The target was a DUF4810 domain-containing protein from Porphyromonas, possibly just one domain of it. Its binding site was largely helical, with hydrophobic side chains set among charged ones and a few loop residues contributing. The binder was a nanobody (VHH) of 126 residues.

Target sequence: MRHLYPVRGVLCALGALLLSSCATTPSLYGWGNYEATSYAVAKTPSEQNLQRLIQVYEELITHPKGTRQLPPPGICAEYGYLLIKQGKPEEGRKLLEREIALYPESSIFIQTLLKRLF

Starting nanobody: QVQLVESGGGLVQAGGSLRLSCAASGRTKRPPIMGWFRQAPGKEREIVGAIDEILGEIYYADSVRGRVTISRDYAQNTVYLQMNSLKPEDTAVYYCAARVGFPGSSNYDPSDFDYWGQGTQVTVSS

The two are predicted to dock like this:
């Protein structure tokens, strides 16, 4: 009975080593609380959850993380679209245009969206 | 809450240059929207320029465009106003201001700024 515990200890140590190796891989972008917060809005679209998502957008834009230190792809576009729906079309358009400036591969999609919104 | 302290003002000859600094401290050390304003004697406070890091914009008033540059040092939590080709009409008290709430408006009206420094005097002679 007592001699089986060392085997379990070894398996936990190997698992911890594997997790440490994965944790050292650099990410191009830091997403902060985006995944959980965007899911919460999708599941329960309340004013409180929306304000939390807005705070996440602004943090990702003004304090970008990751090796690129840029807002992640799509964040400026998502927040820009939200601002348009919130009655701030000039600010929203500027954020959509910022998405194109940061990620030129999005240009056709964003220009098409701008034509439909304006 | 944020505290703003301007420095770098002084007396300078027309055609000269000055760099003003605005150090930010307190709970919010990196307000995303920072502006430089000025107030000449007997006149209203007016925008000189602003940086908006959410929109990714830098704005300059027409009266100074081409002669000023706004920049940021994130490590020191400091915003700079580089002023070149100074004219006697640039004589004023220069204020640093911050807006911490967004979305706001893009008009850079003084009433939209939440925190203000105490100002630094710039005097441009002859």
């Amino acid at each position: 009975m007592r001699h089986l515990y060392p085997v379990r200890g070894v398996l936990c140590a190997l698992g911890a080593l594997l997790l440490s190796s994965c944790a050292t891989t650099p990410s191009l972008y830091g997403w902060g609380n985006y995944e959980a917060t965007s899911y919460a809005v999708a599941k329960t679209p309340s004013e409180q959850n929306l304000q939390r998502l807005i705070q996440v957008y602004e943090e990702l834009i003004t304090h970008p993380k990751g090796t690129r230190q840029l807002p992640p792809p799509g964040i400026c576009a998502e927040y820009g679209y939200l601002l348009i729906k919130q009655g701030k079309p000039e600010e929203g358009r500027k954020l959509l245009e910022r998405e194109i400036a940061l990620y030129p591969e999005s240009s056709i999609f964003i220009q098409t969206l701008l034509k439909r919104l304006f | 809450q944020v505290q703003l302290v301007e420095s770098g003002g002084g007396l300078v000859q027309a055609g000269g240059s000055l760099r003003l600094s605005c150090a930010a401290s307190g709970r919010t050390k990196r307000p995303p929207i920072m502006g430089w304003f000025r107030q000449a004697p007997g006149k209203e406070r007016e925008i000189v320029g602003a940086i908006d890091e959410i929109l990714g914009e830098i704005y300059y008033a027409d009266s100074v465009r081409g002669r000023v540059t706004i920049s940021r040092d994130y490590a020191q939590n400091t915003v700079y106003l580089q002023m070149n080709s100074l004219k006697p009409e640039d004589t004023a008290v220069y204020y640093c201001a911050a807006r911490v709430g967004f979305p706001g408006s893009s008009n850079y009206d003084p009433s939209d700024f939440d925190y203000w420094g105490q100002g630094t005097q710039v005097t441009v002679s002859s």

All structures and shifts in binding described here were computed, and none was checked by measurement. Numbering is sequential along each chain and follows no antibody scheme. In each round, a script altered the best nanobody so far, called the incumbent.

## Round 1: positions 54 and 106

The predicted effect of changing I to N at position 54 (CDR2) and S to G at position 106 (CDR3) was severely detrimental. The binder's I54 had packed against target E58 and T62 and made a backbone hydrogen bond to R98, while S106 had only grazed target E91 and K94. The variant could not be placed reliably. Losing a hydrophobic anchor was a plausible cause, though the two changes were not separated.

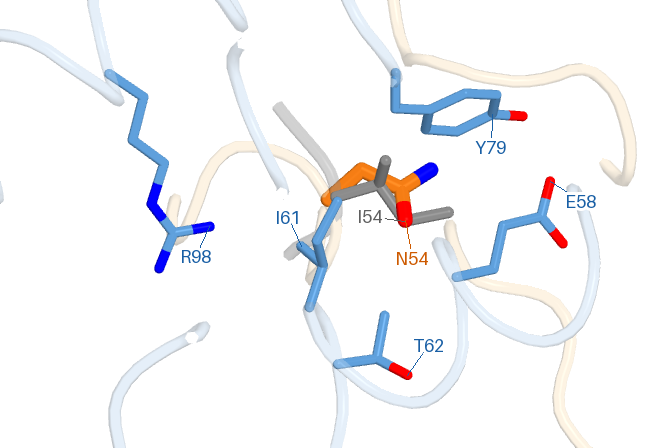
I to N at binder position 54 near target E58, I61, T62, Y79 and R98, with the old side chain gray, the new one orange and target residues blue. Throughout, dashed lines are the polar contacts of just the one model drawn; some don't hold up in repeat predictions, and the text doesn't count them.

## Round 2: position 53

With E to D at position 53 (CDR2), the complex was predicted to be more stable, and this design became the incumbent. The shorter acid kept the backbone hydrogen bond to target R98. Elsewhere, binder K29 came to rest against target E59, and binder L55 lost its packing on target E91. Any benefit was probably indirect.

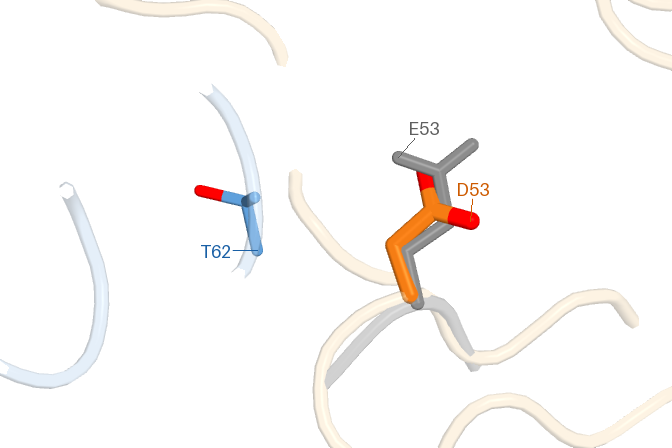
E to D at binder position 53, shown with target T62.

## Round 3: position 56

Carrying G to T at position 56 (CDR2), the binder was expected to interact far more weakly than the incumbent. Glycine had only brushed target R98, and threonine yielded no dependable pose. That faint original contact did not explain so large a loss.

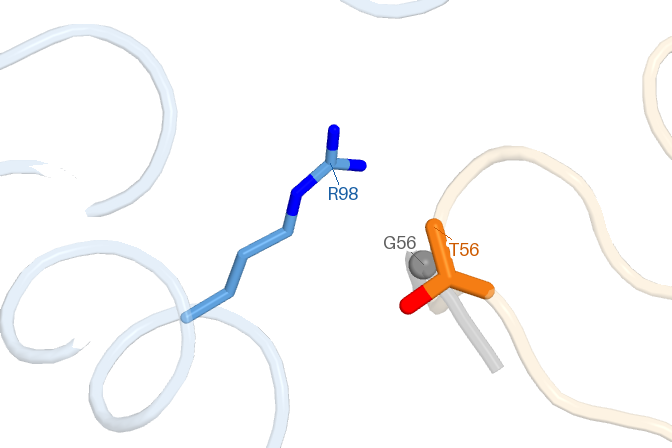
G to T at binder position 56, beside target R98.

## Round 4: position 57

The computed effect of E to R at position 57 (CDR2) on binding was strongly unfavorable. The glutamate had lain against target K94 and formed a salt bridge with it. Arginine, for which no convincing complex emerged, presumably turned that attraction into repulsion between positive charges.

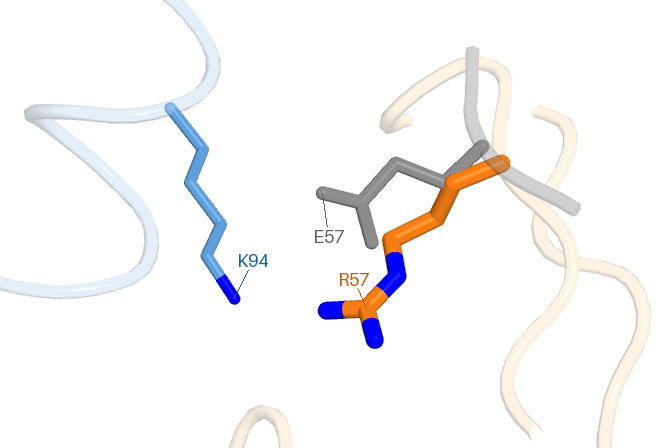
E to R at binder position 57, beside target K94.

## Round 5: position 103

Once the binder acquired P to N at position 103 (CDR3), the modelled complex was more stable, and the change was kept. Proline had packed on target K88 and E91, whereas asparagine made a backbone hydrogen bond to K88. Binder L55 gained packing on target E91 and L95, and F102 on target E58, while binder I54 slipped off L95. Removing proline's ring may have let the loop settle more comfortably.

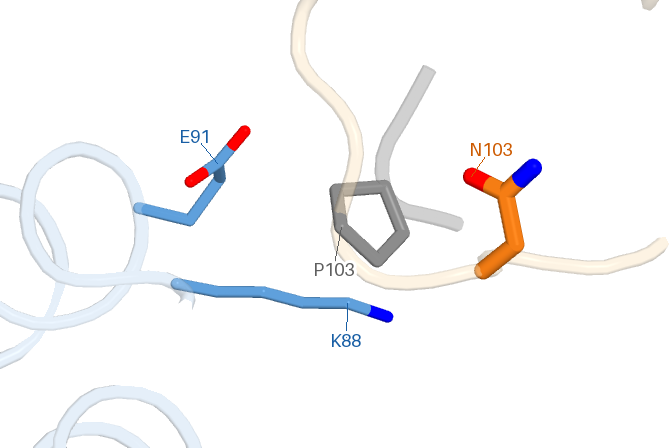
P to N at binder position 103, near target K88 and E91.

## Round 6: position 55

With L to D at position 55 (CDR2), the predicted interaction was much weaker than the incumbent's. Leucine had nestled against target E91, K94 and L95, and the variant had no trustworthy pose. Aspartate likely gave up that hydrophobic fit while bringing a negative charge close to E91.

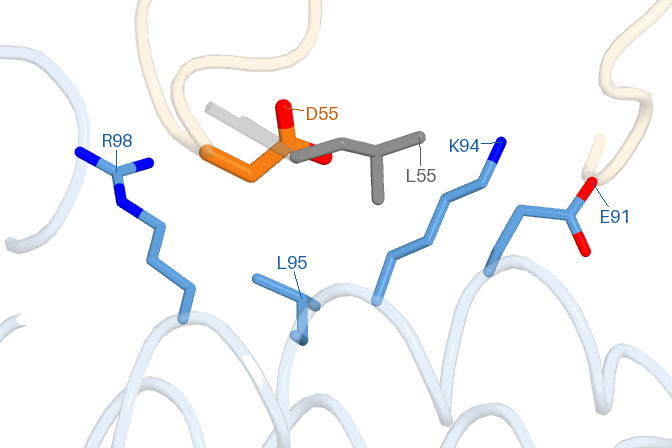
L to D at binder position 55, laid onto the earlier design's pose, with target E91, K94, L95 and R98.

## Round 7: position 106

The effect of S to M at position 106 on predicted binding was detrimental. In the incumbent, serine had packed on target E91 and hydrogen-bonded to it through both side chain and backbone. Methionine spread across target E90, E91 and K94 but lost those bonds. Broader packing was apparently a poor trade on this charged surface.

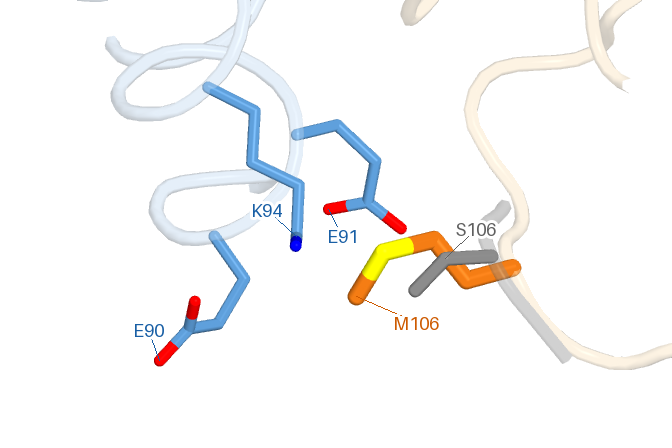
S to M at binder position 106, near target E90, E91 and K94.

## Round 8: positions 56 and 105

Given G to V at position 56 and S to N at position 105 (CDR3), the complex was computed to be more stable, and both changes were carried forward. Valine packed on target R98, while position 105 went from grazing target E91 to having no lasting contact. Binder I54 gained packing on target I61 and L95, and F102 exchanged packing on target E58 for a backbone hydrogen bond.

Valine resembles threonine in shape, so the contrast with round 3 suggested that a nonpolar group suited R98's hydrocarbon stem better. Position 103 had changed in the meantime, however, and N105 may also have contributed.

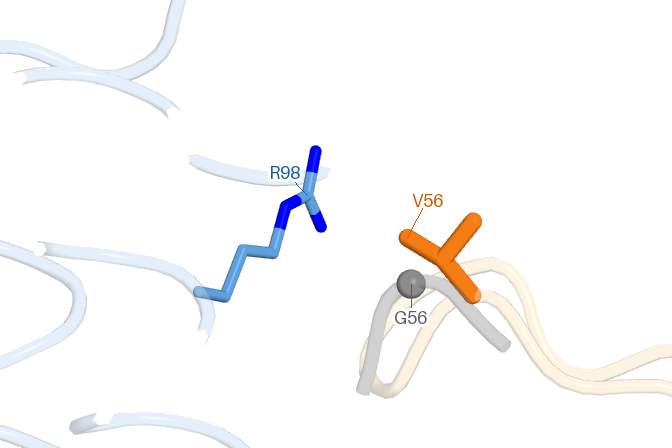
G to V at binder position 56, beside target R98.

## Round 9: position 30

Carrying R to S at position 30 (CDR1), the binder roughly matched the incumbent in predicted affinity, so arginine stayed. Serine gave up a hydrogen bond to the backbone of target T62 and packing on target H63, but kept the backbone hydrogen bond to H63. The long side chain seemed dispensable.

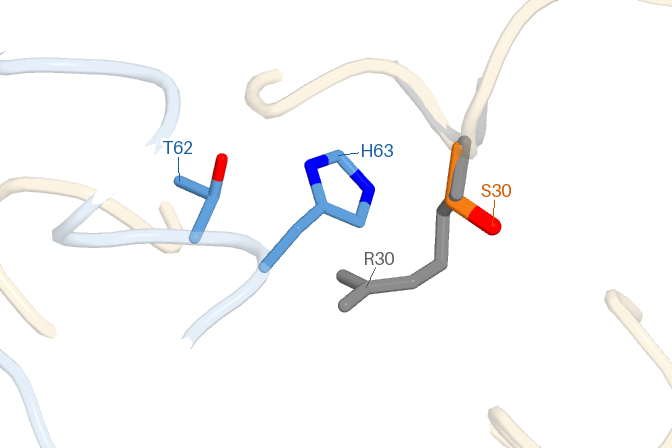
R to S at binder position 30, near target T62 and H63.

## Round 10: positions 101 and 112

The modelled effect of G to F at position 101 and D to Q at position 112, both in CDR3, was favorable, giving a new incumbent. Where glycine had scarcely reached target E58, phenylalanine covered the target's I54, Q55 and E58. Position 112 had no persistent contact before or after, and binder K29 now lay near the like-charged target K65. The ring's packing was the likelier source of the gain, but it was not tested alone.

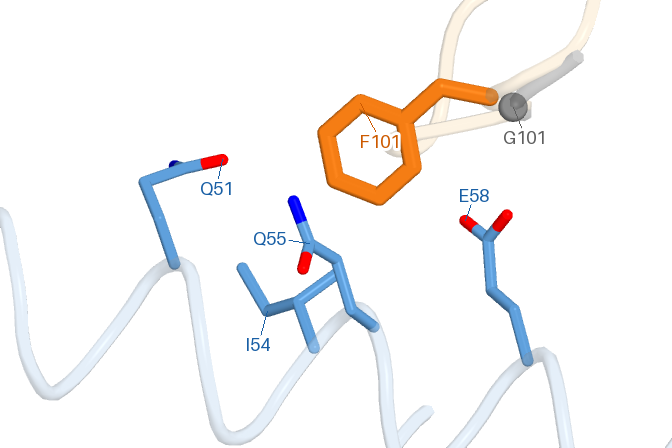
G to F at binder position 101, near target Q51, I54, Q55 and E58.

## Round 11: positions 29 and 54

With K to N at position 29 (CDR1) and I to S at position 54, the complex was expected to be far less stable. K29 had packed on target E59 and H63 and formed a salt bridge with E59. Binder I54 had sat against target E58, I61, T62 and L95. No credible pose remained, and losing either the charge or the hydrophobic bulk could have been responsible.

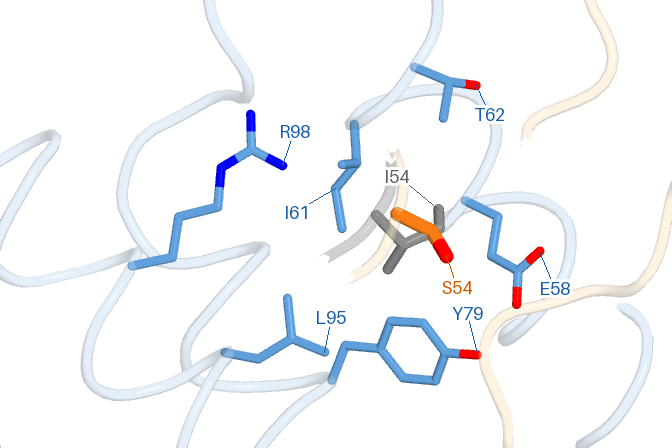
I to S at binder position 54, laid onto the earlier design's pose, with target E58, I61, T62, Y79, L95 and R98.

## Round 12: positions 54 and 101

Carrying I to L at position 54 and F to Y at position 101, the binder formed a weaker predicted interaction than the incumbent. Leucine kept isoleucine's contacts and added target Y79, but tyrosine lost the target's I54. Binder D53 lost its backbone hydrogen bond to target R98, and L55 its packing on target E91. Binder P32 met target T62, and K29 moved away from target K65. These conservative changes seemed to disturb the surrounding fit, though neither could be singled out.

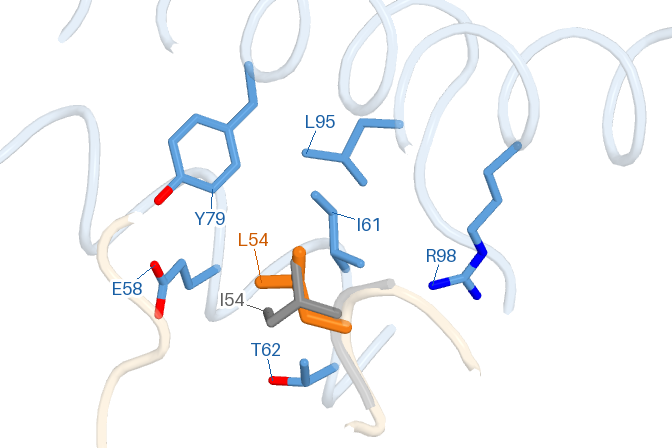
I to L at binder position 54, among target E58, I61, T62, Y79, L95 and R98.

## Round 13: position 103

The computed effect of N to K at position 103 was about neutral, and asparagine stayed. Lysine kept the backbone hydrogen bonds that asparagine by then made to target E58 and K88, added one to target Y79, and hydrogen-bonded to target Q51. Meanwhile, binder F101 left the target's I54 and F102 left Y79. The gains and losses may have cancelled.

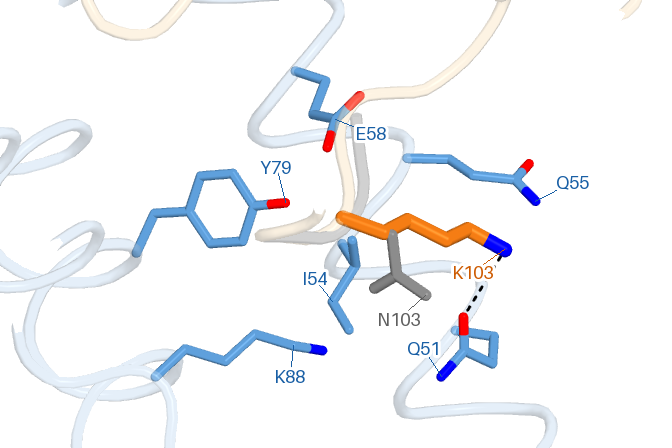
N to K at binder position 103, near target Q51, I54, Q55, E58, Y79 and K88.

## Round 14: positions 30 and 53

With R to Y at position 30 and D to E at position 53, the modelled complex was about as stable as before, and the incumbent stood. Tyrosine replaced arginine's hydrogen bonds to target T62 and H63 with packing on H63. Glutamate retained the backbone hydrogen bond to target R98. Either aspartate's earlier advantage had faded or tyrosine offset its loss.

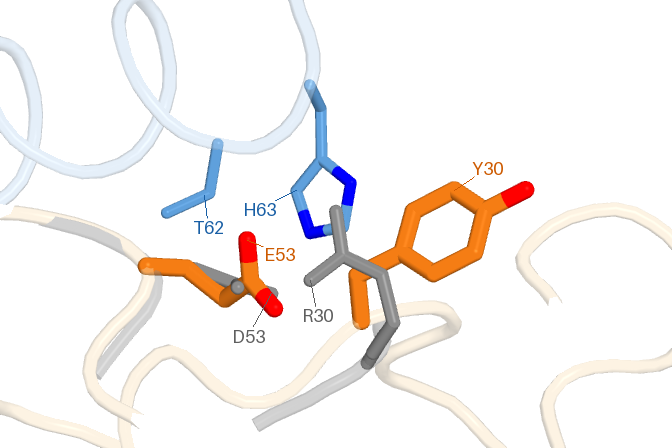
R to Y at binder position 30 and D to E at position 53, shown with target T62 and H63.

## Round 15: positions 56 and 106

Bearing V to Y at position 56 and S to N at position 106, the binder was predicted to hold the target more weakly than the incumbent did. Tyrosine still packed on target R98, and asparagine kept a hydrogen bond to target E91 but lost serine's packing there. Target Y79 gained contact with binder I54 and lost it with F102. The larger side chains may have nudged the loops, but the contacts gave no clear cause.

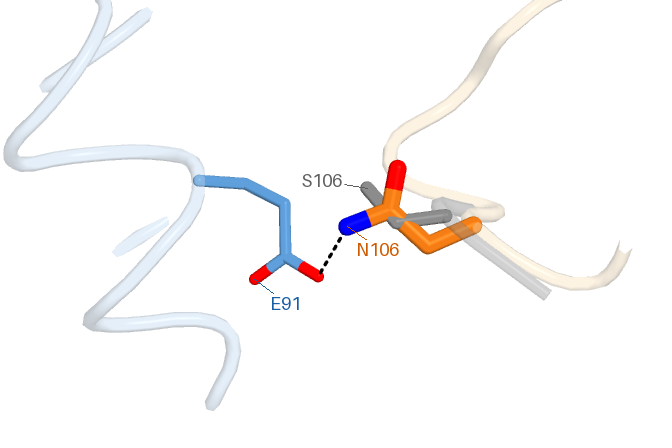
S to N at binder position 106, beside target E91.

## Round 16: positions 55 and 102

The predicted effect of L to Y at position 55 and F to W at position 102 (CDR3) was sharply detrimental. L55 had packed on target E91, K94 and L95, and F102 on target E58, Y79 and E91. The variant could not be positioned with confidence. Both residues had leaned on E91, so enlarging them may have crowded that region.

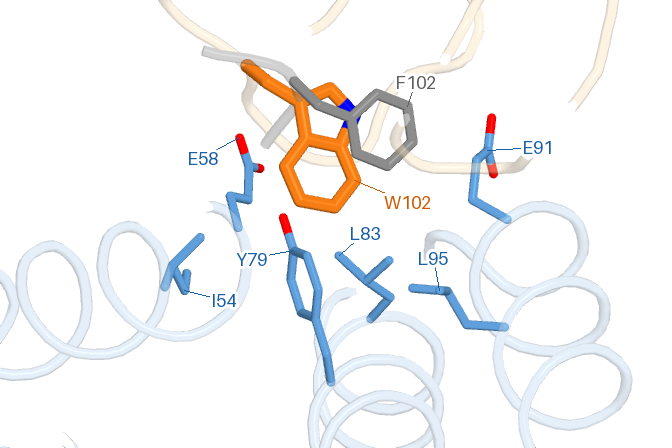
F to W at binder position 102, laid onto the earlier design's pose, with target I54, E58, Y79, L83, E91 and L95.

## The final design and the target's preferences

The best design came from round 10, with a confidently modelled interface and far better predicted binding than the start. It carried D53, V56, F101, N103, N105 and Q112.

Final nanobody: QVQLVESGGGLVQAGGSLRLSCAASGRTKRPPIMGWFRQAPGKEREIVGAIDDILVEIYYADSVRGRVTISRDYAQNTVYLQMNSLKPEDTAVYYCAARVFFNGNSNYDPSQFDYWGQGTQVTVSS

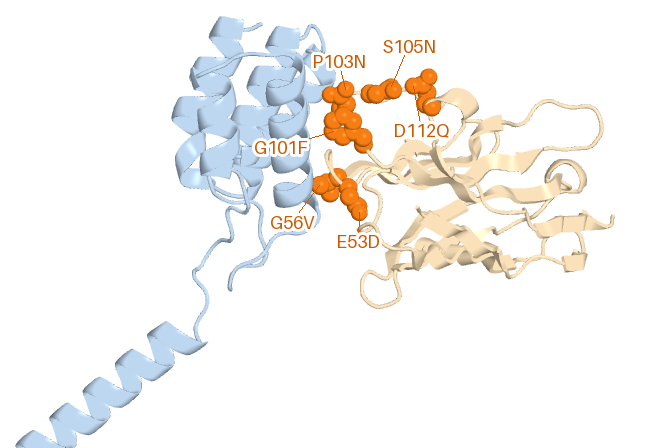
The whole final complex, with the target pale blue, the binder pale orange and side chains that differ from the start as orange spheres.

The predictions favored a hydrophobic core shared by CDR2 and CDR3. In CDR2, binder I54 lay against target E58, I61, T62 and L95, with L55 against E91, K94 and L95, and V56 against R98. In CDR3, F101 covered the target's I54, Q55 and E58, and F102 met E58, Y79 and E91.

Around that core, the models favored an acid at binder position 57 facing target K94, a small hydrogen-bonding serine at 106 facing E91, and asparagine or lysine at 103, where backbone bonds reached E58 and K88. Binder K29 paired with target E59, although its value was never isolated. Position 30 was tolerant, and 53 took either acid, with aspartate ahead when compared alone.

The clearest things to avoid, by prediction, were aspartate at binder position 55, threonine at 56, arginine at 57 and methionine at 106. Polar residues at 54 and larger rings at 55 and 102 also fared badly, though only in paired changes.